The target is a bacterial protein annotated as an antibiotic biosynthesis monooxygenase, and the binder is a nanobody.

Target sequence: MIHVTATAYIVKGRRQEFIREFNANIPNVLTEKGCIQYIPTVDLVSGIERQIPPEEDTVVIIEQWKTIEDLEKHLVAPHMLEYRERVKDLVRSAELRITTSQLNSENA

Starting nanobody: QVQLVESGGGLVQPRGSLRLSCAASGFDFRSYPMSWYRQAPGKEREMVSTIFAVTGSTNYSDSVKGRFTISRDNAKNTVYLHMNSLKPEDTAVYYCNAALFFESPWGQGTQVTVSS

Predicted starting complex, target first:
Amino acid sequence: MIHVTATAYIVKGRRQEFIREFNANIPNVLTEKGCIQYIPTVDLVSGIERQIPPEEDTVVIIEQWKTIEDLEKHLVAPHMLEYRERVKDLVRSAELRITTSQLNSENA
Amino acid sequence: QVQLVESGGGLVQPRGSLRLSCAASGFDFRSYPMSWYRQAPGKEREMVSTIFAVTGSTNYSDSVKGRFTISRDNAKNTVYLHMNSLKPEDTAVYYCNAALFFESPWGQGTQVTVSS
């Protein structure tokens, strides 16, 4: 079980445009083998201490994939190539955190 | 800036061999799948081969299986396409592609011509 947190840093003022393009691609991604979760999120102003300061020009994508092989195949899917062309001028940079479940891990 | 630079194309006789190279920069090469595509005149660009980063597994189009081999060298940030038993129908511009999360940059292409 693979978890991905992908933070996209969006060109100022174009976040809703990015989210529109992202949402348009979600139906294609949800048909992929091993896709469990694929959700765009934005910072919520919660008031909870230790929350990293909310940012206006970011989108945090929450993903879950059965295997690393499924995630790798996702990256080269034809609809992903098309999606990336539509968003290439909207994203300034990105960061990824890729983690694996430790639920019921022997050394937890 | 992400850059992909192909090289190694040329004119070759049927049943000949070529090795294409794609030098990559501007991203964490070892983390992403790399692919070769080709485009013949008047045709759409088609996938030739992909090499995956973490698993190291490979995928080939049916038209090249058994004749072409994709490999990668993470120390040199380079992906290769070893082409054997070349046929006239392999004549095309060959493009390197990197499948990043938010963009899929392409190289400028290298021409492969297999004479009849």
């Amino acid at each position: 079980m693979i978890h991905v947190t992908a933070t996209a840093y969006i060109v100022k003022g174009r976040r809703q445009e990015f989210i529109r393009e992202f949402n348009a691609n979600i139906p294609n991604v949800l048909t992929e083998k091993g896709c469990i979760q694929y959700i765009p999120t934005v910072d919520l102003v919660s008031g909870i201490e230790r929350q990293i300061p909310p940012e206006e020009d970011t989108v945090v994508i929450i993903e879950q994939w059965k295997t690393i092989e499924d995630l790798e195949k996702h990256l080269v899917a034809p609809h992903m190539l098309e999606y990336r062309e539509r968003v290439k001028d909207l994203v300034r940079s990105a960061e990824l955190r890729i983690t694996t479940s430790q639920l019921n891990s022997e050394n937890a | 800036q992400v850059q992909l630079v192909e090289s190694g194309g040329g004119l070759v006789q049927p049943r000949g061999s070529l090795r294409l190279s794609c030098a990559a920069s501007g991203f964490d090469f070892r983390s992403y799948p790399m692919s070769w595509y080709r485009q013949a005149p008047g045709k759409e660009r088609e996938m030739v081969s992909t090499i995956f980063a973490v698993t190291g597994s490979t995928n080939y189009s049916d038209s090249v299986k058994g004749r072409f081999t994709i490999s990668r060298d993470n120390a040199k940030n380079t992906v290769y396409l070893h082409m054997n038993s070349l046929k006239p129908e392999d004549t095309a511009v060959y493009y390197c592609n990197a499948a990043l999360f938010f963009e899929s940059p392409w190289g400028q292409g290298t021409q492969v011509t297999v004479s009849s």

The site combines a helical surface of the target, including E72, L75, V76 and R84, with strand residues such as A6, A94 and L96. Numbering runs sequentially along each chain, not by an antibody scheme. All structures, and all gains, losses and neutral effects, are computational estimates rather than measurements.

## Design 1: P33I/F52Y/F101Y

In the starting nanobody, P33 in CDR1 touches target L75 and V76, and F52 in CDR2 lies against E72, K73 and V76. F101 in CDR3 meets target L75 and L96, with its backbone hydrogen-bonded to R84. The triple variant is predicted to be affinity-enhancing and becomes the current lead.

I33 adds contact with target E72, while Y52 keeps the same partners. Y101 gains target V4, A6, L71 and a hydrogen bond to E63. That bond is an attractive explanation, but this design cannot apportion credit among the substitutions.

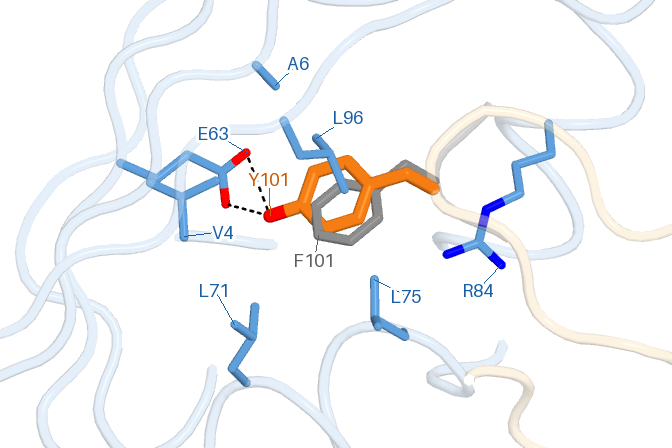
F101Y, with the old side chain in gray, the new in orange, and target residues including A6, E63 and L96 in blue. Dashes in these pictures mark polar contacts in a single prediction; some don't hold up in repeat predictions, and the text doesn't count them.

## Design 2: Y101L

Leucine replaces the tyrosine that bonds to target E63 and reaches V4, A6, L71, L75 and L96. In the model, Y101L appears to compromise binding severely. Only the L96 contact and the backbone bond to R84 survive, suggesting that hydrophobicity alone is insufficient here.

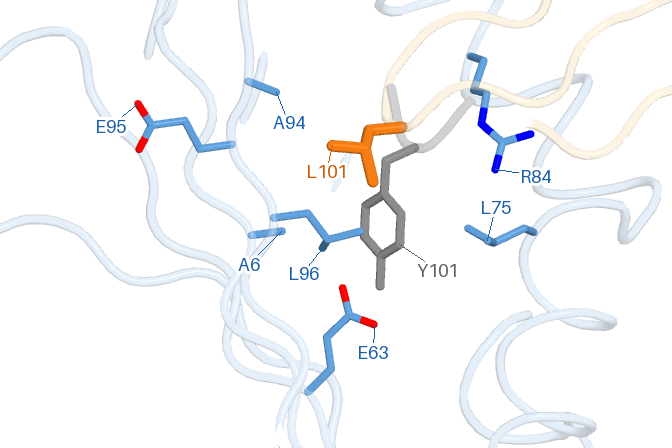
Y101L beside target A6, E63, R84 and L96.

## Design 3: Y101A

The same tyrosine, spanning target E63 and its nonpolar neighbors, is cut back to a methyl group. The predicted grip on the target loosens. Alanine retains just what leucine did, and the contacts do not explain why its penalty is smaller.

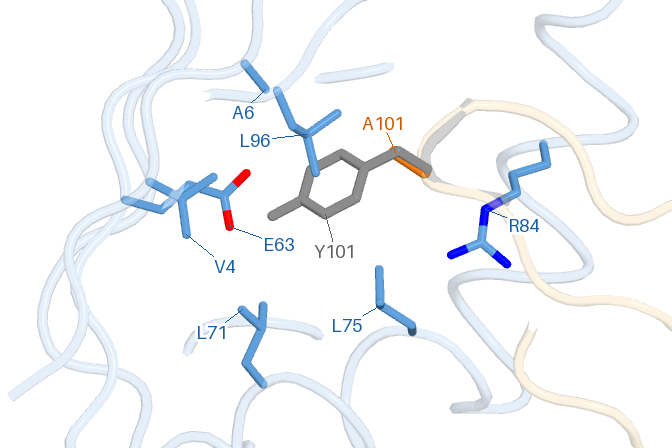
Y101A with target V4, A6, E63 and L96.

## Design 4: Y101T

Threonine offers a hydroxyl in place of the one Y101 presents to target E63. The change seems to hurt predicted binding badly. Again only L96 and R84 are engaged, probably because this hydroxyl sits too near the backbone to reach the glutamate.

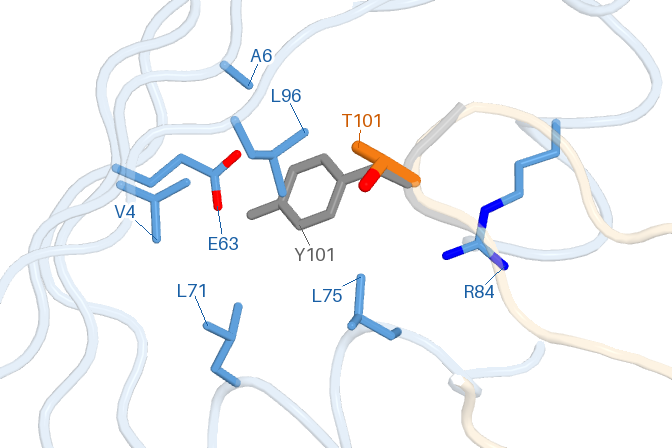
Y101T near target E63, R84 and L96.

## Design 5: F102L

F102 in CDR3 rests on target A6, A8, I61 and A94. Variant F102L is computed to be affinity-enhancing and becomes the current lead. Leucine touches target V91, S93 and A94, while Y101 gives up V4, L71 and L75 but keeps its hydrogen bonds. The smaller side chain may let the loop settle more comfortably.

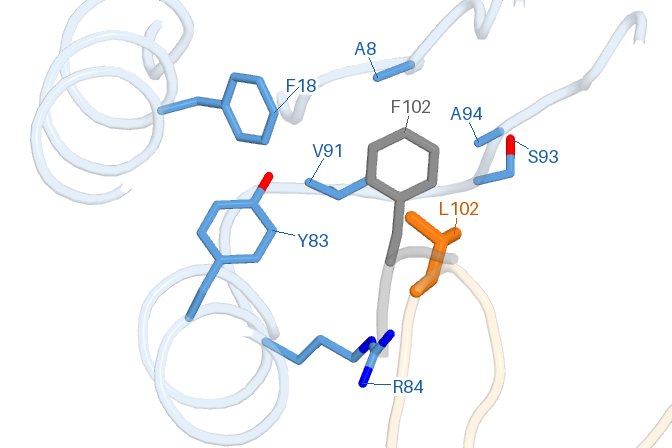
F102L among target A8, F18, V91, S93 and A94.

## Design 6: Y101G

Y101 now touches target A6 and L96 and bonds to E63 and R84; glycine removes its side chain entirely. Binding is predicted to be heavily compromised, and no reliable pose emerges. Lost contacts and a more flexible loop could both contribute.

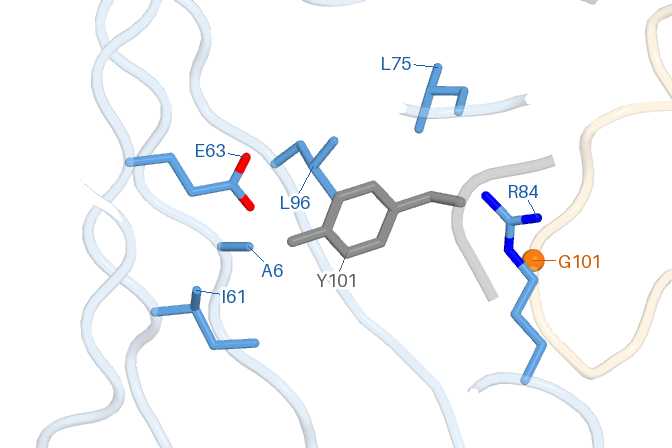
Y101G overlaid on the earlier design's pose, near target A6, E63 and L96.

## Design 7: Y52R/V54W/S104A

Y52 covers target E72, K73 and V76, V54 touches I68 and E72 with a backbone bond to the latter, and S104 hydrogen-bonds to R84. The modelled grip loosens sharply, leaving the pose uncertain. Charge near target K73, added bulk or the missing serine hydroxyl might each be responsible.

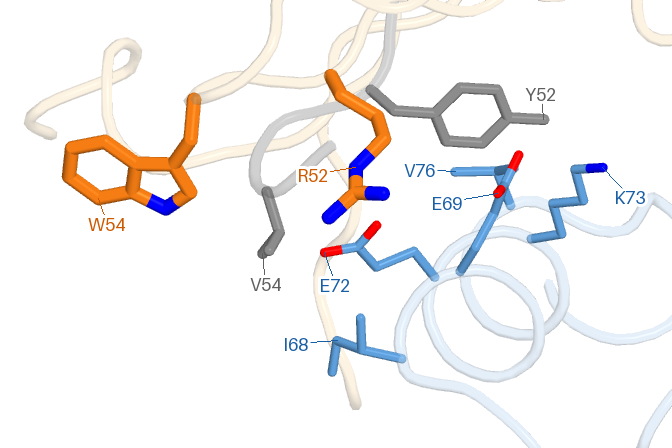
Y52R and V54W against target I68, E72, K73 and V76.

## Design 8: Y101F

This reversion removes only the hydroxyl through which Y101 bonds to target E63. It seems to hurt predicted affinity greatly. The ring still meets target A6 and L96 and adds A94, but the E63 bond is gone. This is strong evidence within the model that the hydroxyl itself matters.

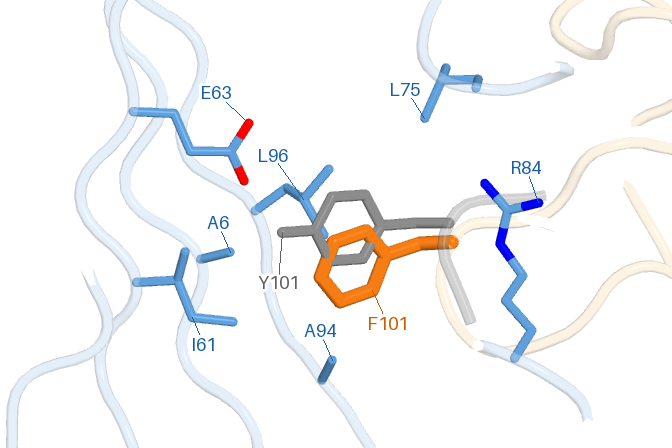
Y101F with target A6, E63, A94 and L96.

## Design 9: A53I

A53 in CDR2 engages target E72 through a backbone hydrogen bond. Variant A53I is predicted to be affinity-lowering. The bond persists and the larger side chain gains no partner, so the contacts leave the decline unexplained.

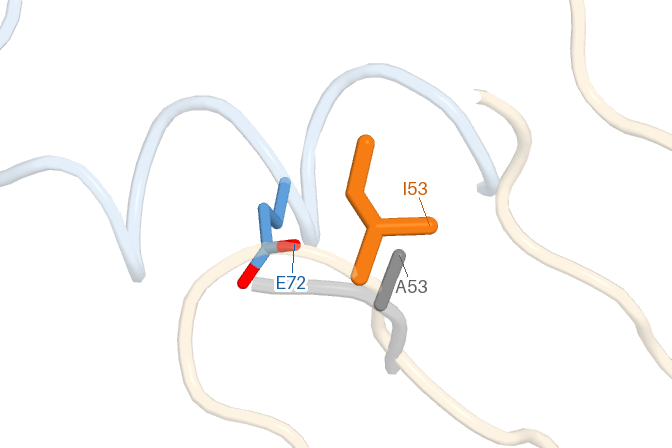
A53I next to target E72.

## Design 10: Y101W

Tryptophan puts a larger ring where Y101 meets target A6, E63 and L96. According to the calculation, binding appears to suffer greatly. The indole touches all three, plus V4 and L75, yet forms no hydrogen bond to E63. Extra packing apparently cannot replace that polar interaction.

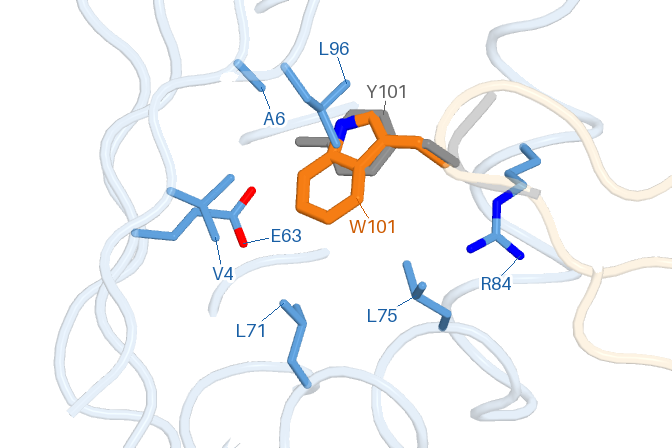
Y101W among target V4, A6, E63, L75 and L96.

## Design 11: I33T

I33 lies across target E72, L75 and V76. With threonine, the predicted grip loosens. T33 reaches only V76, and elsewhere binder Y37 gains target L81 while L102 loses S93. A shorter, more polar side chain probably covers this largely nonpolar patch less well.

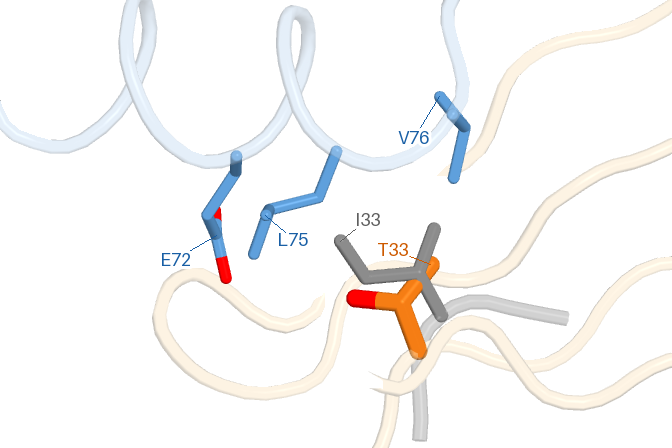
I33T facing target E72, L75 and V76.

## Design 12: Y52I

The ring of Y52 rests along target E72, K73 and V76. Changing it to isoleucine seems to hurt computed binding substantially, and the variant cannot be placed with confidence. A flat ring may suit this helix face better than a branched chain.

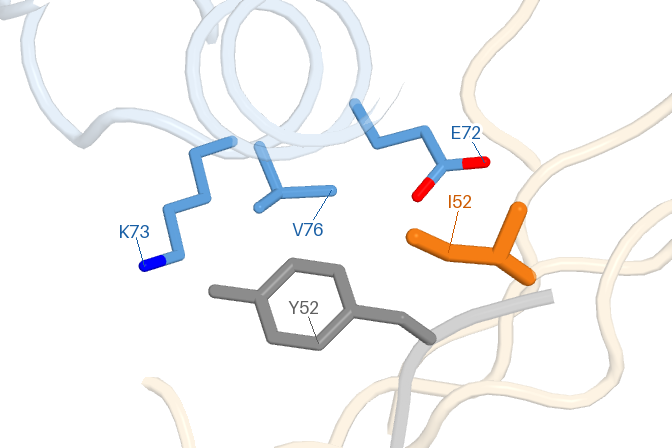
Y52I beside target E72, K73 and V76.

## Design 13: N97K

N97, at the base of CDR3, only grazes target L81. Variant N97K is predicted to be strongly affinity-lowering and lacks a dependable pose. So slight a contact explains little, although a long, charged side chain could disturb the loop's base.

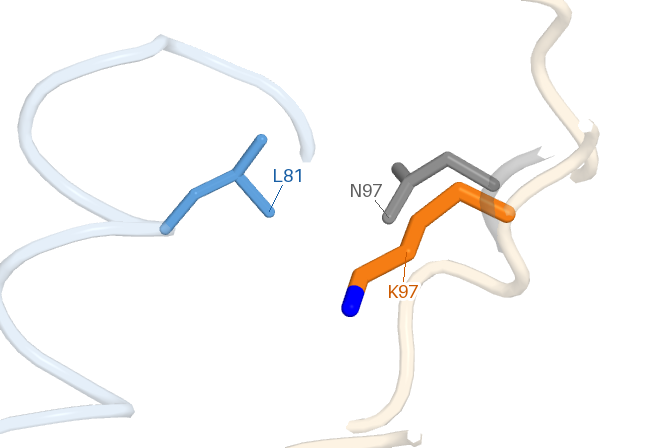
N97K near target L81.

## Design 14: N97V/L100W/L102R

N97 skims target L81, the L100 backbone bonds to R84, and L102 touches V91, S93 and A94. In the model, the combination appears to compromise binding severely, with no trustworthy pose. Arginine seems ill suited to a mostly nonpolar contact, but no substitution is tested alone.

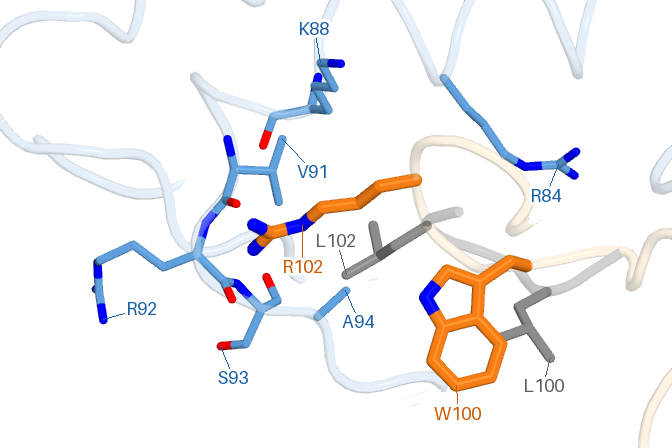
L102R and L100W overlaid on the earlier design's pose, near target R84, V91, S93 and A94.

## Design 15: I33V/Y52Q/L102I

I33 and Y52 share the target helix around E72 and V76, while L102 meets V91, S93 and A94. The computed grip loosens markedly and the pose is unresolved. Losing the ring at 52 would fit the Y52I result, though the other substitutions may contribute.

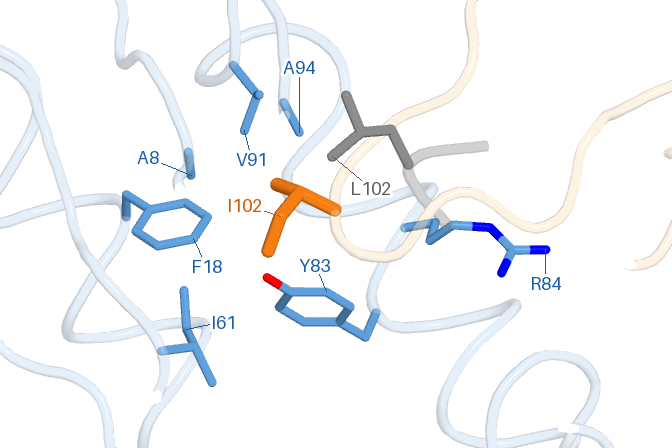
L102I with target A8, F18, V91 and A94.

## Design 16: A99L

A99 in CDR3 touches target V76. The change to leucine seems to hurt predicted binding badly, and no credible pose is found. There may be room for only a small side chain against this helix.

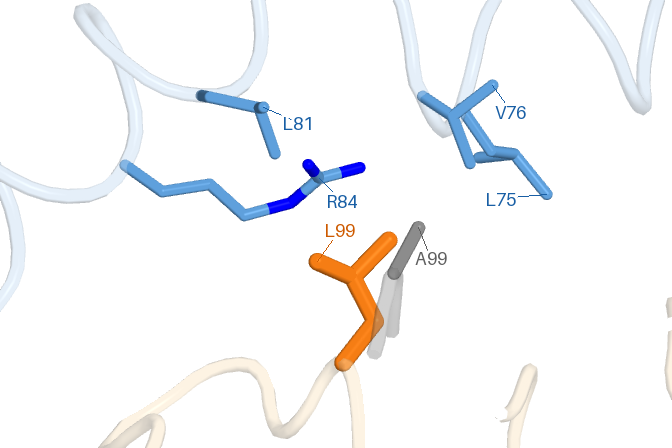
A99L beside target L75, V76, L81 and R84.

## Design 17: L100S

L100 contacts the target only through its backbone bond to R84. Variant L100S is predicted to be affinity-enhancing and becomes the current lead. The bond remains and serine adds no contact, so the reason is unclear; replacing an unused hydrophobic group with a polar one may help.

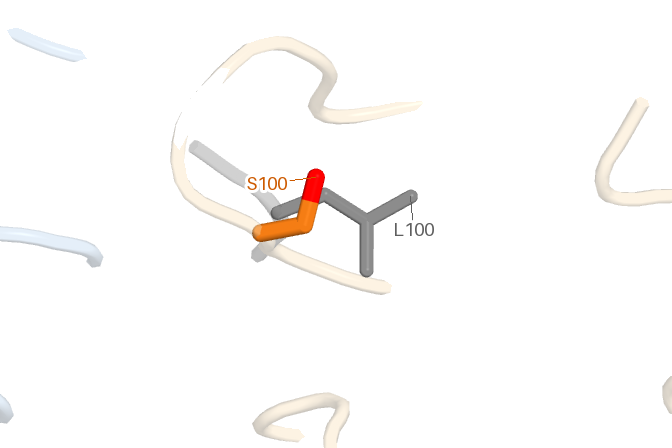
L100S, with no target residue near enough to be drawn.

## Design 18: Y101F

With S100 in place, Y101 still touches target A6 and L96 and bonds to E63. In the calculation, removing its hydroxyl again appears to compromise binding severely. F101 gains target A94 but loses E63, while binder V54 and L102 lose I68 and V91, respectively. The apparent need for the hydroxyl thus holds in both backgrounds.

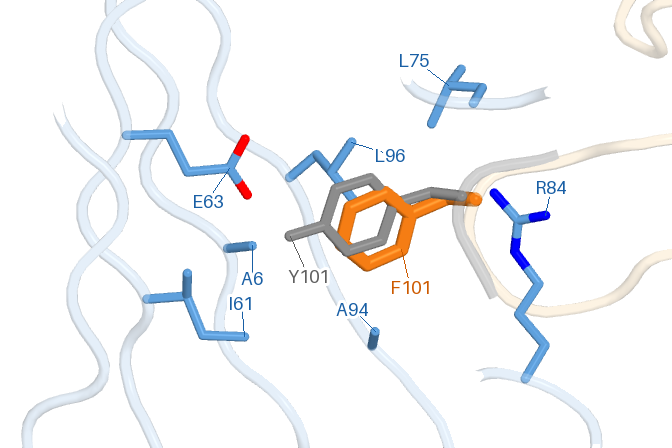
Y101F in the S100 background, near target A6, E63, A94 and L96.

## Design 19: T55Y

T55 in CDR2 touches target E69 and bonds to E72 through both backbone and side chain. The predicted grip neither tightens nor loosens appreciably, so the current lead stays. Tyrosine lies against target I68 and E69 without bonding to E72, and the new packing may offset the lost bonds.

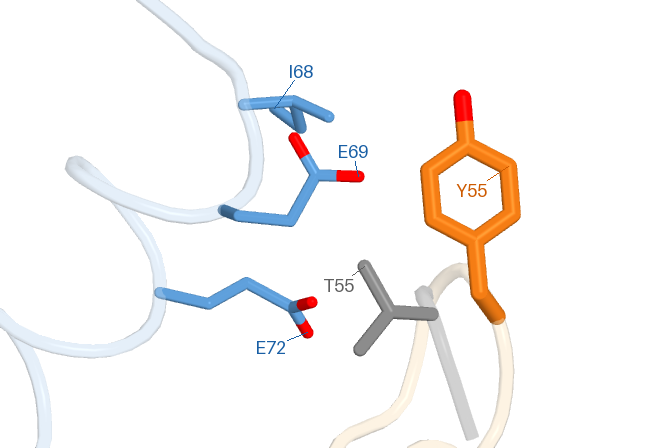
T55Y with target I68, E69 and E72.

## What the predictions favor

Design 17 is the best overall. It carries P33I/F52Y/L100S/F101Y/F102L and is predicted to bind far better than the starting nanobody, with a confidently modelled interface.

Its sequence: QVQLVESGGGLVQPRGSLRLSCAASGFDFRSYIMSWYRQAPGKEREMVSTIYAVTGSTNYSDSVKGRFTISRDNAKNTVYLHMNSLKPEDTAVYYCNAASYLESPWGQGTQVTVSS

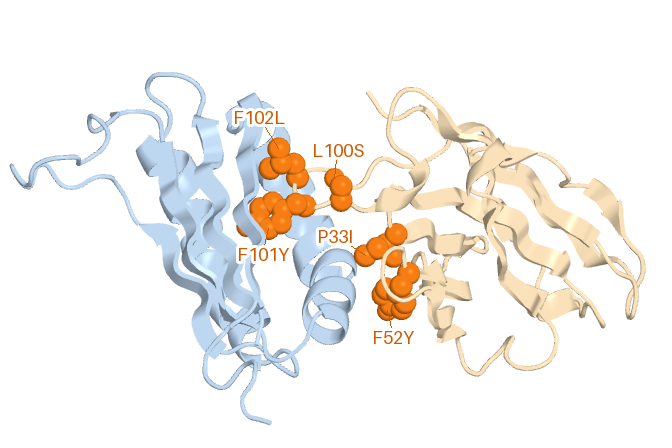
The final complex, with the target in pale blue, the binder in pale orange and the substituted side chains as orange spheres.

The clearest preference is for tyrosine at binder position 101, whose ring meets target A6 and L96 while its hydroxyl bonds to E63. Every replacement tried is predicted to bind less well. Beside it, the predictions favor leucine over phenylalanine at 102, facing target V91, S93 and A94, and serine over leucine at 100. Target R84 is held by the backbone of 100 and 101 and by S104.

On the target helix bearing E72, L75 and V76, the predictions favor nonpolar isoleucine at binder position 33 and a ring at 52. Binder residues 53 to 55 hydrogen-bond to E72, although 55 tolerates tyrosine. The changes to avoid are added bulk at 53 or 99, lysine at 97, a short polar residue at 33, loss of the ring at 52 and, above all, loss of the tyrosine that bonds to target E63.